# Fitting an antibody to the helical face of a Tenacibaculum toxin

The starting design was an antibody Fv, a pair of heavy-chain and light-chain variable domains, set against a toxin from Tenacibaculum. The structures and outcomes described here were all computed, with each verdict on binding drawn from a predicted interface and none from a measurement.

The target sequence, which may be one domain of the toxin: MSKLNYQLRKEAQFDLEDIFDYSQDNFGLDIAIKYLNELENTFFNLCEYPHIGKDRSEIKFVVYSFVHKEHLILNKITETKIDILRVLHQSRDLPRFIKYL

The starting design: VH: DVQLQESGPSLVKPSQTLSLTCSVTGDGRALLGQSWIRKFPGNRLEYMGYVNYFGELEYNPSLKSRISITRDTSKNQYYLDLNSVTTEDTATYYCANYLRGYWGQGTLVTVSA VL: DIVLTQSPATLSVTPGNSVSLSCRASQSVSNYLHWYQQKSHESPRLLIKAASKRASGIPSRFSGSGSGTDFTLSINSVETEDFGMYFCQQFDYNHETFGGGTKLEIK

Predicted complex (target, then binder):
């Protein structure tokens, strides 16, 4: 039985660890934990409503982006799951960065 | 900082289940995910599996039929169960956060009749 | 699975000389490769992150290079404390794999 409708790529795991470190160092442990939980809730929302993300197919096929606060979630949608590719600070130059996914 | 410590039996009989605990202390960075890795006699390392903060699991396909990794976030503990062990499962078992390079000291488990 | 092949299996060196250790992947792992050192009776120690970035506290005589399928760990002017096992680890795919290791020993 599947427990989750999303899957994190290893690169997204690294991104989340960096976000956690930044948040803990600047805002403390409680805020860092809260932000991780908010990000997971956002992943669940993408699972429920896959097309609320922005379609980025003008740059690369089957890539979507969705903003949560200061971060941009990049994902793919398959028939069975949401594949979370990256979680990046939204100041990045997204079109150039997506080319390397 | 973060400290990882493995605990459990050092001797297990064939056909039994090997159960180990990884206790994590230190800051909250250890809550982001832990791997179980074992080192066989002869220095070969084998990734066994991973569980992240959200409870997502990944198992080495070679072990998938007999491995279970679980966690108790309220205790900051991670658990490994390996069913139906044989003498070929004799190894030093580590818990590790491979993304940060944090490893426990390892615990030698011998499987012997 | 992505197979990591390390060579040589054993490398004998006189302290003060330099060495290079090879790790080759069966398919591209980009730069998602770590290098570890493990001495007898110790836990693995992370040396190089992401193919080329030295981990905190690692002496500058250690360096990593490569990307894709071919990776090299270089140790300039080997010291007696450097003897032990060296492993590469990939983490670009769905699960980690390790190389078979290179034993660095005194000549």
């Amino acid at each position: 039985m599947s427990k989750l409708n999303y899957q994190l790529r290893k690169e997204a795991q690294f991104d989340l660890e960096d976000i956690f470190d930044y948040s803990q160092d600047n805002f403390g442990l409680d805020i860092a934990i809260k932000y991780l939980n908010e990000l997971e809730n956002t992943f669940f929302n993408l699972c429920e409503y896959p097309h609320i993300g922005k379609d980025r197919s003008e740059i690369k096929f089957v890539v979507y982006s969705f903003v949560h606060k200061e971060h941009l979630i990049l994902n793919k949608i398959t028939e069975t799951k949401i594949d979370i590719l990256r979680v990046l600070h939204q100041s990045r130059d997204l079109p150039r960065f997506i080319k390397y996914l | 900082d973060v400290q990882l410590q493995e605990s459990g039996p050092s001797l297990v009989k064939p056909s039994q289940t090997l159960s180990l605990t990884c206790s994590v202390t230190g800051d909250g960075r250890a809550l982001l995910g832990q791997s179980w890795i074992r080192k066989f006699p002869g220095n070969r390392l084998e990734y066994m599996g991973y569980v992240n903060y959200f409870g997502e699991l990944e198992y080495n396909p070679s072990l998938k039929s007999r491995i279970s990794i679980t966690r108790d976030t309220s205790k900051n503990q991670y658990y490994l169960d390996l069913n139906s062990v044989t003498t070929e499962d004799t190894a030093t078992y580590y818990c590790a956060n491979y993304l940060r390079g944090y490893w426990g000291q390892g615990t030698l488990v011998t499987v012997s009749a | 699975d992505i197979v990591l092949t390390q060579s040589p299996a054993t490398l004998s060196v006189t302290p003060g000389n330099s060495v290079s250790l090879s790790c080759r992947a069966s398919q591209s792992v980009s730069n998602y490769l770590h290098w570890y050192q493990q001495k007898s009776h110790e836990s693995p120690r992370l040396l190089i992150k992401a193919a080329s970035k030295r981990a905190s506290g690692i002496p500058s005589r250690f360096s990593g290079s490569g990307s894709g399928t071919d990776f090299t760990l270089s140790i300039n002017s080997v010291e007696t404390e450097d003897f032990g096992m060296y492993f590469c680890q990939q983490f670009d795919y769905n699960h980690e794999t390790f190389g078979g290791g290179t034993k660095l020993e005194i000549k």

Residues are numbered sequentially along each chain, without a standard antibody scheme.

The Fv lay across a helical face of the target and an adjoining strand. Its first heavy-chain loop, CDR-H1, reached target F20, D21 and D25. CDR-H2 stretched from target Y6 and L8 on the strand to L36, N37 and E40 on a helix, while CDR-H3 met target K10, F14, E17 and D21. The light chain sat beside target E11 and F14.

## Step 1. Heavy-chain R29T + F54A

Heavy-chain R29 packed on target F20 and D21 and formed salt bridges with D21 and D25. Heavy-chain F54 rested against target L8, L16, L36 and E40.

The variant ranked far lower than the starting design, and its position on the target could not be predicted reliably. Threonine lacks arginine's reach and charge, and alanine leaves most of a phenyl ring's space empty. Either loss could have been responsible.

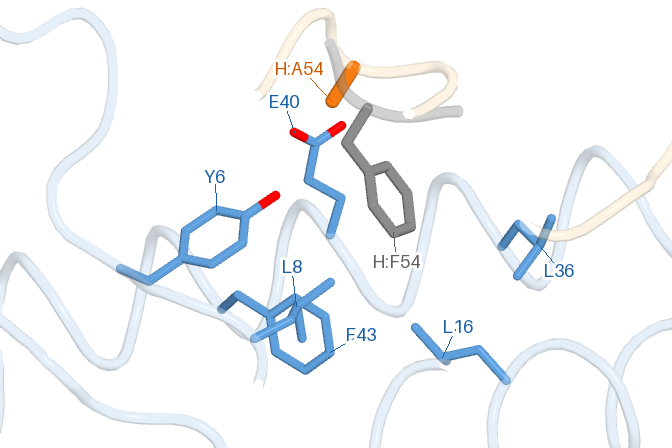
Heavy-chain F54A, laid onto the earlier pose near target L8, L16, L36 and E40, with the old side chain gray, the new one orange and target residues blue. These views use one predicted model apiece and draw its polar contacts as dashes; a bond that most other predictions lack is treated as absent in the text.

## Step 2. Heavy-chain Y50V

Heavy-chain Y50 made a hydrogen bond to target Q13. Replacing it with valine was predicted to be neutral, and the starting design was retained.

Valine made no consistent contact with the target. The tyrosine's hydrogen bond was apparently worth little, as can happen when water serves equally well as a partner.

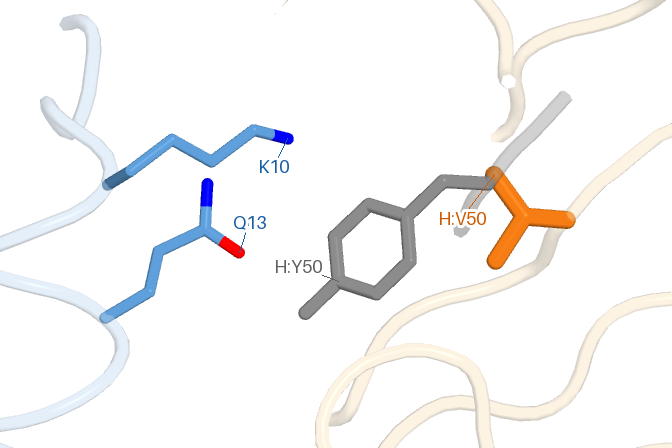
Heavy-chain Y50V near target K10 and Q13.

## Step 3. Heavy-chain F54L + E56G

These changes replaced heavy-chain F54, on the patch around target L16 and L36, and heavy-chain E56, which lay against target Y6 and L8. Together they were predicted to be strongly deleterious.

No dependable pose emerged. Leucine is hydrophobic but lacks a broad, flat ring, while glycine removes a side chain and loosens the backbone. Their effects could not be separated.

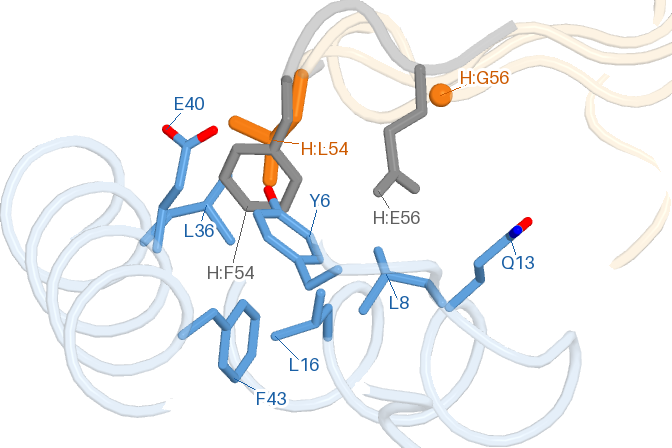
Heavy-chain F54L + E56G beside target Y6, L8, L16 and L36.

## Step 4. Heavy-chain L32F

Heavy-chain L32 packed against target E17 and F20. With phenylalanine there, the design ranked about level with the start, and the change was not kept.

The ring held those contacts and also reached target L16 and L36. Heavy-chain G28 gained a backbone hydrogen bond to target Q24, but heavy-chain R29 lost its packing on F20. The gains and the loss may have cancelled.

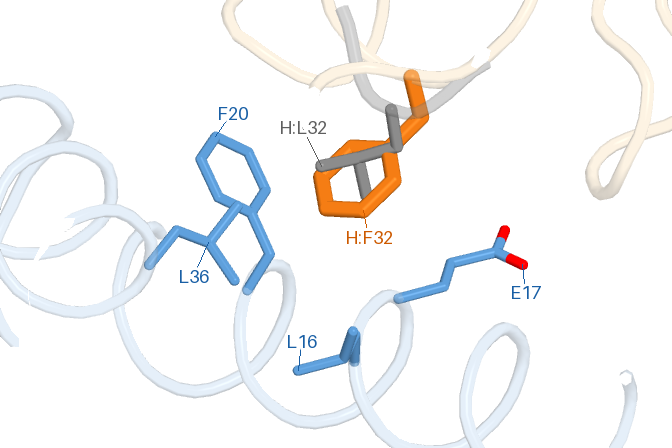
Heavy-chain L32F among target L16, E17, F20 and L36.

## Step 5. Heavy-chain R29M + L99V

Methionine replaced heavy-chain R29, the partner of target D21 and D25, and valine replaced heavy-chain L99, which packed on target F14 and E17. The pair fell far lower in the ranking.

The model could not place this variant with confidence. Methionine keeps much of arginine's length but cannot form salt bridges, and valine reaches less far than leucine. Lost charge, lost packing or both may explain the result.

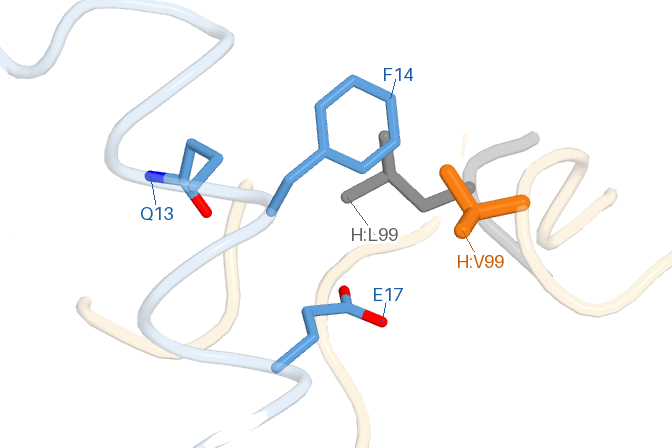
Heavy-chain L99V, laid onto the earlier pose beside target Q13, F14 and E17.

## Step 6. Heavy-chain L32F + Y53H

Heavy-chain L32, next to target E17 and F20, was changed along with heavy-chain Y53, which packed on target L36 and N37 and hydrogen-bonded to N37. The combination ranked lower than the starting design.

Its pose was uncertain. Since L32F alone had been neutral, the cost probably came from the histidine or from the pairing. A smaller, more polar ring may cover target L36 poorly.

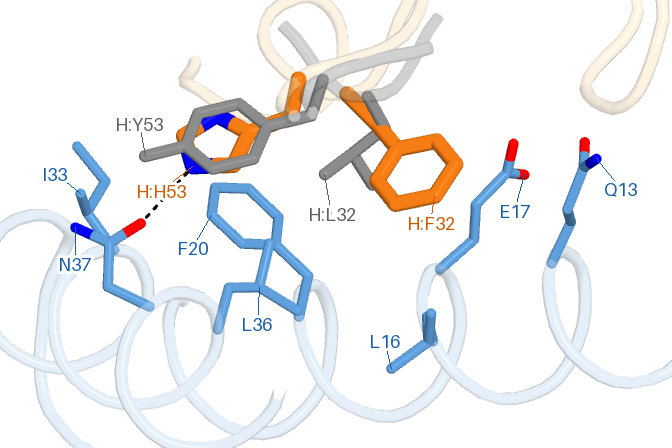
Heavy-chain L32F + Y53H near target E17, F20, L36 and N37.

## Step 7. Heavy-chain Y50D

Heavy-chain Y50, with its hydrogen bond to target Q13, was now replaced by aspartate. The change was predicted to be beneficial, making this the best design so far.

D50 formed a salt bridge with target K10. Light-chain E96 also came to pack on K10, and light-chain Y32 gained a hydrogen bond to target R86. Heavy-chain Y98 lost its bond to K10, and heavy-chain R100 lost its polar links to target E17. Because valine had been neutral here, the benefit likely came from pairing an acid with the lysine and not merely from removing bulk.

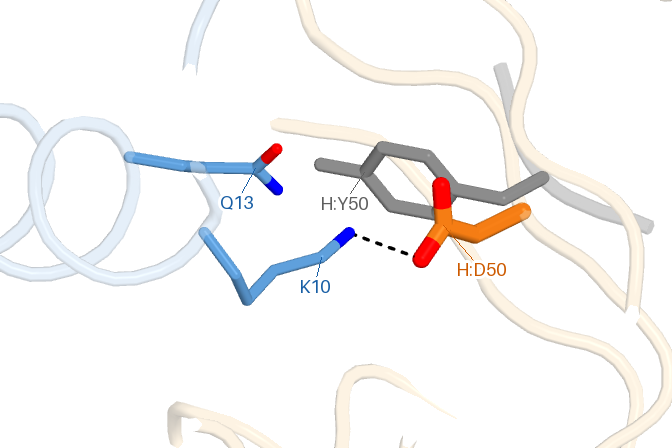
Heavy-chain Y50D beside target K10 and Q13.

## Step 8. Light-chain S30A

Light-chain S30 only grazed target Y100. Alanine left the ranking essentially unchanged from the Y50D design and was not adopted.

The new side chain was just as marginal a contact, suggesting that the serine hydroxyl did little at this edge of the interface.

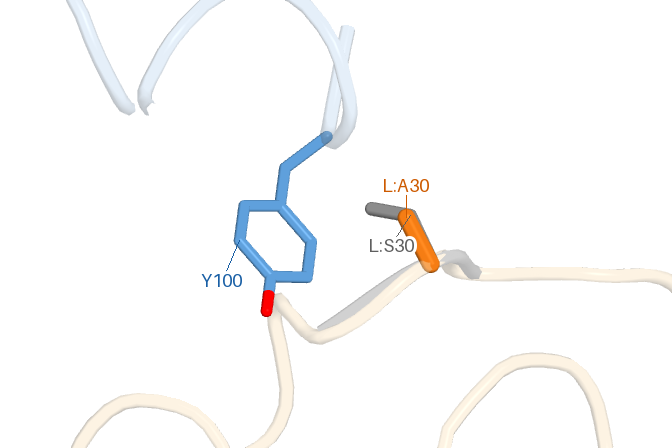
Light-chain S30A near target Y100, with the old binder laid onto the new pose.

## Step 9. Heavy-chain R29S + light-chain F91W

Heavy-chain R29 was still salt-bridged to target D21 and D25, and light-chain F91 packed on target F14. Changing both was predicted to be severely deleterious.

No reliable binding arrangement was found. Serine cannot balance the target's acids, and tryptophan may have crowded F14. Every variant lacking R29 had ranked far lower, although each carried a second change that could share the blame.

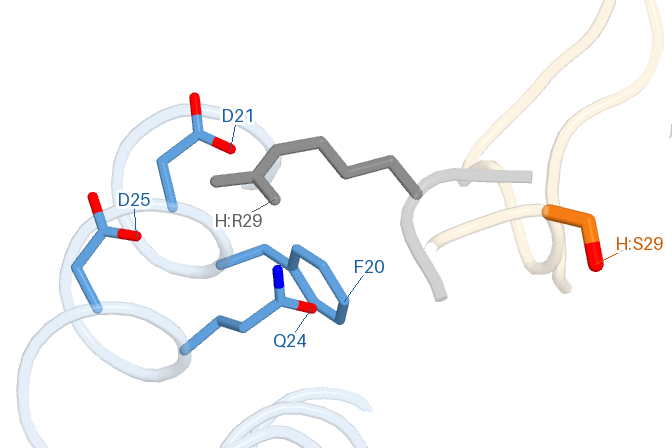
Heavy-chain R29S, laid onto the earlier pose near target F20, D21, Q24 and D25.

## Step 10. Heavy-chain Y53P

Heavy-chain Y53 lay on target L36 and hydrogen-bonded to target N37. The proline variant ranked far lower than the best design so far.

It had no trustworthy pose. Proline removes the aromatic surface and restricts the backbone, so it may have both uncovered L36 and distorted the loop carrying heavy-chain F54.

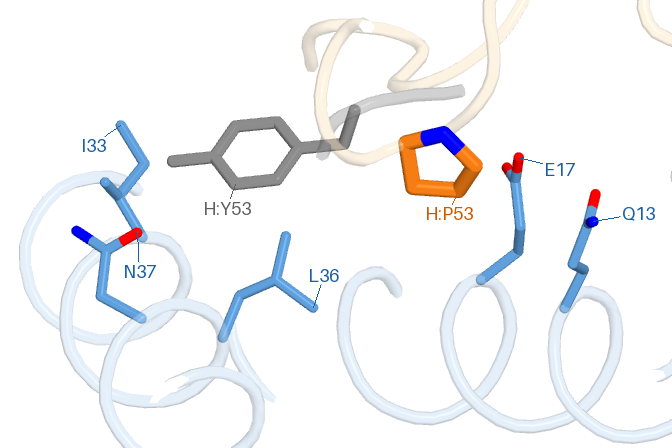
Heavy-chain Y53P near target I33, L36 and N37.

## Step 11. Heavy-chain E56Q

Heavy-chain E56 packed against target Y6 on the strand. Glutamine ranked higher and was carried forward alongside Y50D.

Q56 kept the packing and added a hydrogen bond to Y6, while light-chain Y32 lost its bond to target R86. Glutamine is about the size of glutamate, but it is uncharged and can donate hydrogen bonds. Either property may have suited the strand better.

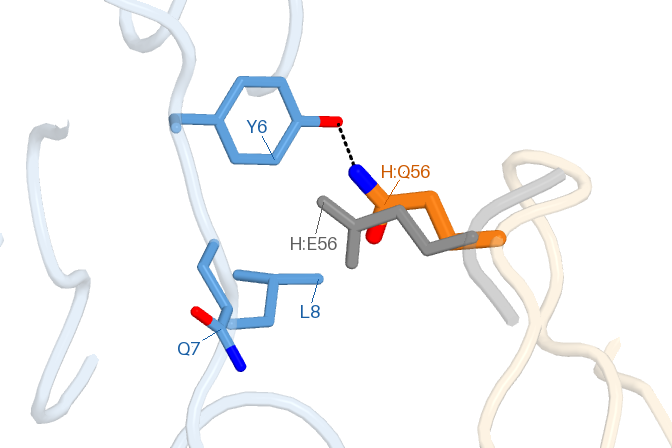
Heavy-chain E56Q against target Y6, Q7 and L8.

## Step 12. Heavy-chain F54N

In the current design, heavy-chain F54 packed on target L8, L16 and E40. Asparagine, introduced alone, was predicted to be strongly deleterious.

The pose became unreliable. This step isolated position 54, and it suggested that a small polar amide could not replace a ring against the target's leucines. Loss of that ring may also have contributed in steps 1 and 3.

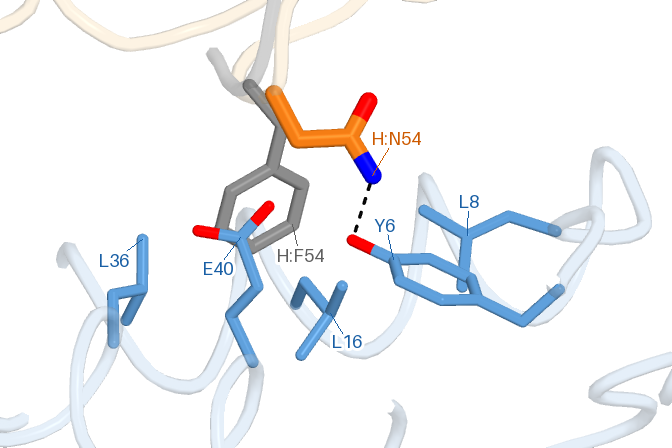
Heavy-chain F54N facing target L8, L16, L36 and E40.

## Step 13. Heavy-chain D27N + L31F

Heavy-chain D27 scarcely met target Q24, whereas heavy-chain L31 packed on target I33. The double change ranked lower and was set aside.

N27 remained peripheral, and F31 found no lasting contact. Heavy-chain G28 lost its backbone bond to target Q24, heavy-chain N52 left target Q13, and heavy-chain F54 traded target L16 for L36. New hydrogen bonds to target Y6 and R86 evidently did not compensate. A poor fit of the ring beside I33 is plausible, but neither change was tried alone.

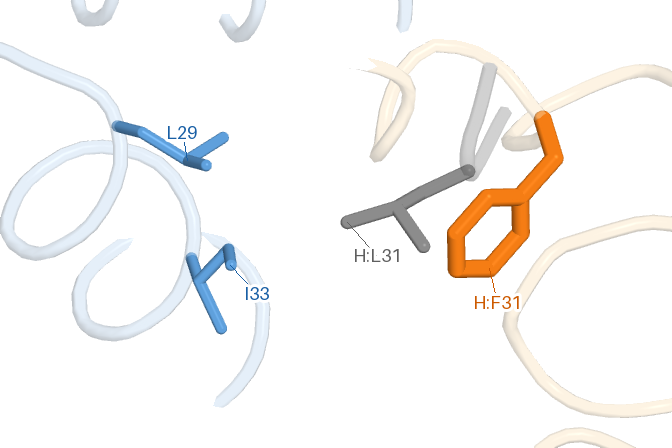
Heavy-chain L31F near target L29 and I33.

## Step 14. Heavy-chain Y53F + L99Y

Heavy-chain Y53 touched target L36 and hydrogen-bonded to N37, while heavy-chain L99 packed on target F14. This pair was predicted to be beneficial, and both changes joined the best design so far.

F53 gave up the hydrogen bond and packed on target F20, I33 and L36, with heavy-chain F54 also reaching L36. Y99 kept the contact with F14 and added packing and a hydrogen bond to target D18. In effect, a hydroxyl left a hydrophobic patch and another appeared beside an acid. Both moves make chemical sense, but the credit belongs to the pair.

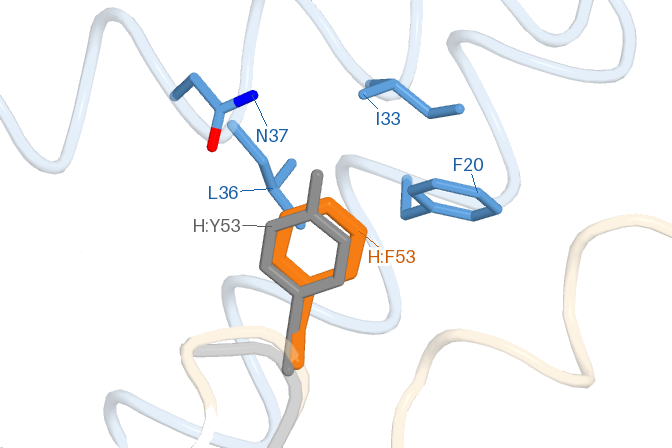
Heavy-chain Y53F among target F20, I33, L36 and N37.

## Step 15. Heavy-chain G28S

Heavy-chain G28 hydrogen-bonded to target Q24 through its backbone. With serine in its place, the design ranked lower.

S28 still bonded to Q24, but heavy-chain N52 lost a hydrogen bond to target Q13 and heavy-chain F53 came off target F20. Glycine may allow a loop shape that keeps these other contacts seated.

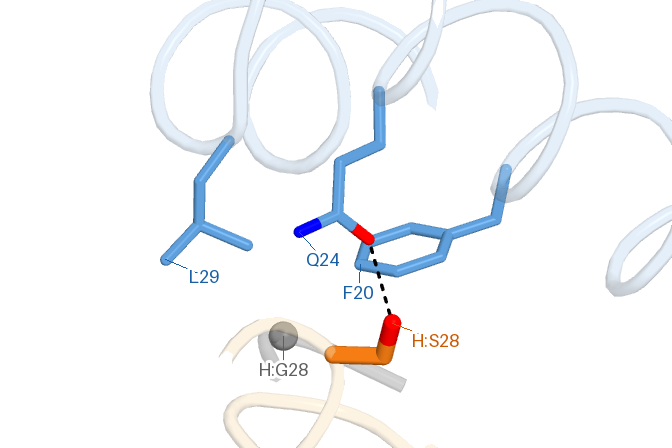
Heavy-chain G28S near target F20, Q24 and L29.

## Step 16. Heavy-chain Q56R + light-chain Y32R

Heavy-chain Q56 packed on and hydrogen-bonded to target Y6, and light-chain Y32 packed on target E11. The variant with both arginines ranked higher and became the best design so far.

Heavy-chain R56 stayed against Y6 and hydrogen-bonded to its backbone and to target N5. Light-chain R32 kept the packing on E11, added a salt bridge to it and bonded to the backbone of target Y100, on which light-chain N31 now packed. These long hydrogen-bond donors seem to have outweighed R32's closeness to the like-charged target R9 and the loss of a salt bridge between heavy-chain E58 and target K10. Their separate contributions remain unknown.

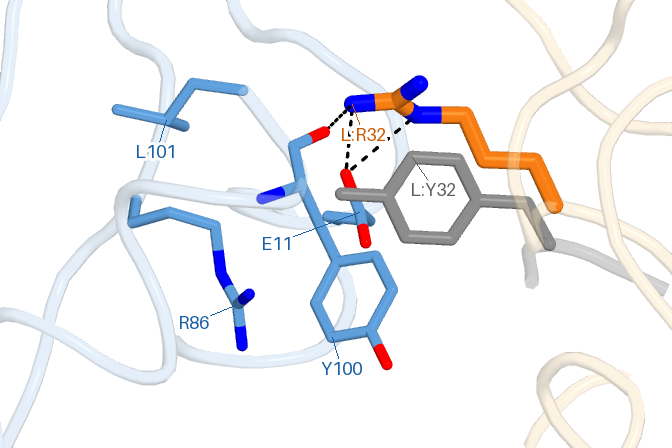
Light-chain Y32R near target E11, R86, Y100 and L101.

## Step 17. Heavy-chain F54D

Heavy-chain F54 was packed against target L8, L16, L36 and E40. Aspartate was predicted to be deleterious and was not kept.

The antibody shifted on the target. D54 lay along target Y6, Q7 and L8, bonding to the L8 backbone, while heavy-chain L32 and F53 took up contacts with target L36 and L8, respectively. Heavy-chain R29 lost its hold on target D21, and heavy-chain G28 its bond to Q24. An acid probably suits neither the leucines nor the nearby target E40.

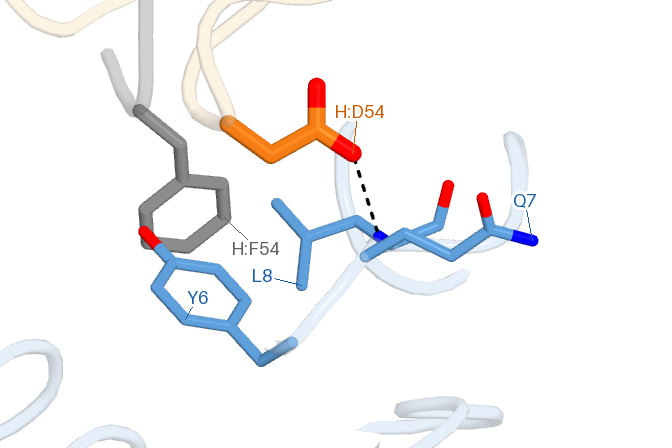
Heavy-chain F54D along target Y6, Q7 and L8, with the old binder laid onto the new pose.

## Step 18. Heavy-chain E58P

Heavy-chain E58 by now only brushed target Q7. The proline variant ranked lower than the best design so far.

P58 made slight contact with target K10. The contacts do not explain the drop, though proline may have strained the local backbone.

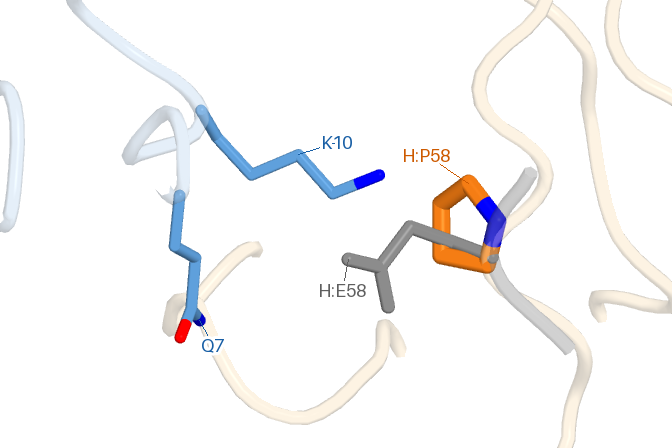
Heavy-chain E58P near target Q7 and K10.

## The resulting design

The overall best was the design from step 16, which ranked far higher than the start and had a confidently predicted interface. It carried heavy-chain Y50D + Y53F + E56R + L99Y and light-chain Y32R.

Its sequence: VH: DVQLQESGPSLVKPSQTLSLTCSVTGDGRALLGQSWIRKFPGNRLEYMGDVNFFGRLEYNPSLKSRISITRDTSKNQYYLDLNSVTTEDTATYYCANYYRGYWGQGTLVTVSA VL: DIVLTQSPATLSVTPGNSVSLSCRASQSVSNRLHWYQQKSHESPRLLIKAASKRASGIPSRFSGSGSGTDFTLSINSVETEDFGMYFCQQFDYNHETFGGGTKLEIK

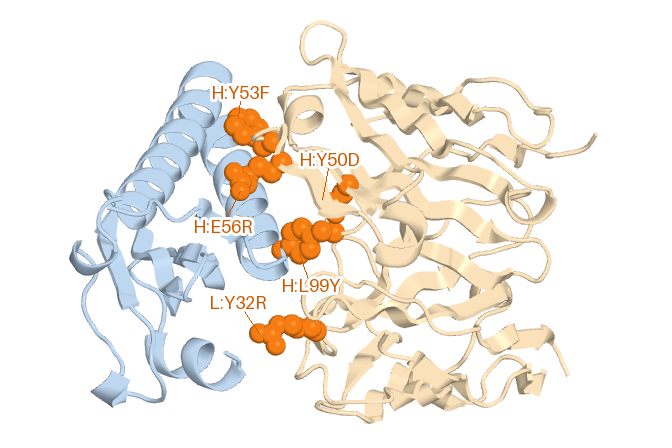
The whole final complex, with the target pale blue, the binder pale orange and side chains that differ from the start shown as orange spheres.

## What this target wants from a binder

The predictions favored aromatic cover for the hydrophobic surface formed by target L8, L16, F20, I33 and L36. Heavy-chain F54 had the clearest support, with heavy-chain F53 beside it and the heavy-chain leucines at 31 and 32 packing nearby. Target F14 was met by light-chain F91 and heavy-chain Y98 and Y99, the last also bonding to target D18.

Around those rings, the predictions favored matched charges. Heavy-chain D50 and light-chain E96 paired with target K10, heavy-chain R29 and R100 with the acidic stretch of target D18, D21 and D25, and light-chain R32 with target E11. At the strand around target Y6, heavy-chain position 56 did best with a hydrogen-bond donor, either glutamine or arginine. Support for R29, F53, R56 and Y99 in the heavy chain, and for light-chain R32, came from paired changes.

In the heavy chain, the predictions argued against small polar or acidic residues at 54, proline at 53 or 58, serine in place of G28 and, less certainly, removing the charge at 29. Extra contact alone, as with heavy-chain L32F, brought no predicted gain in binding.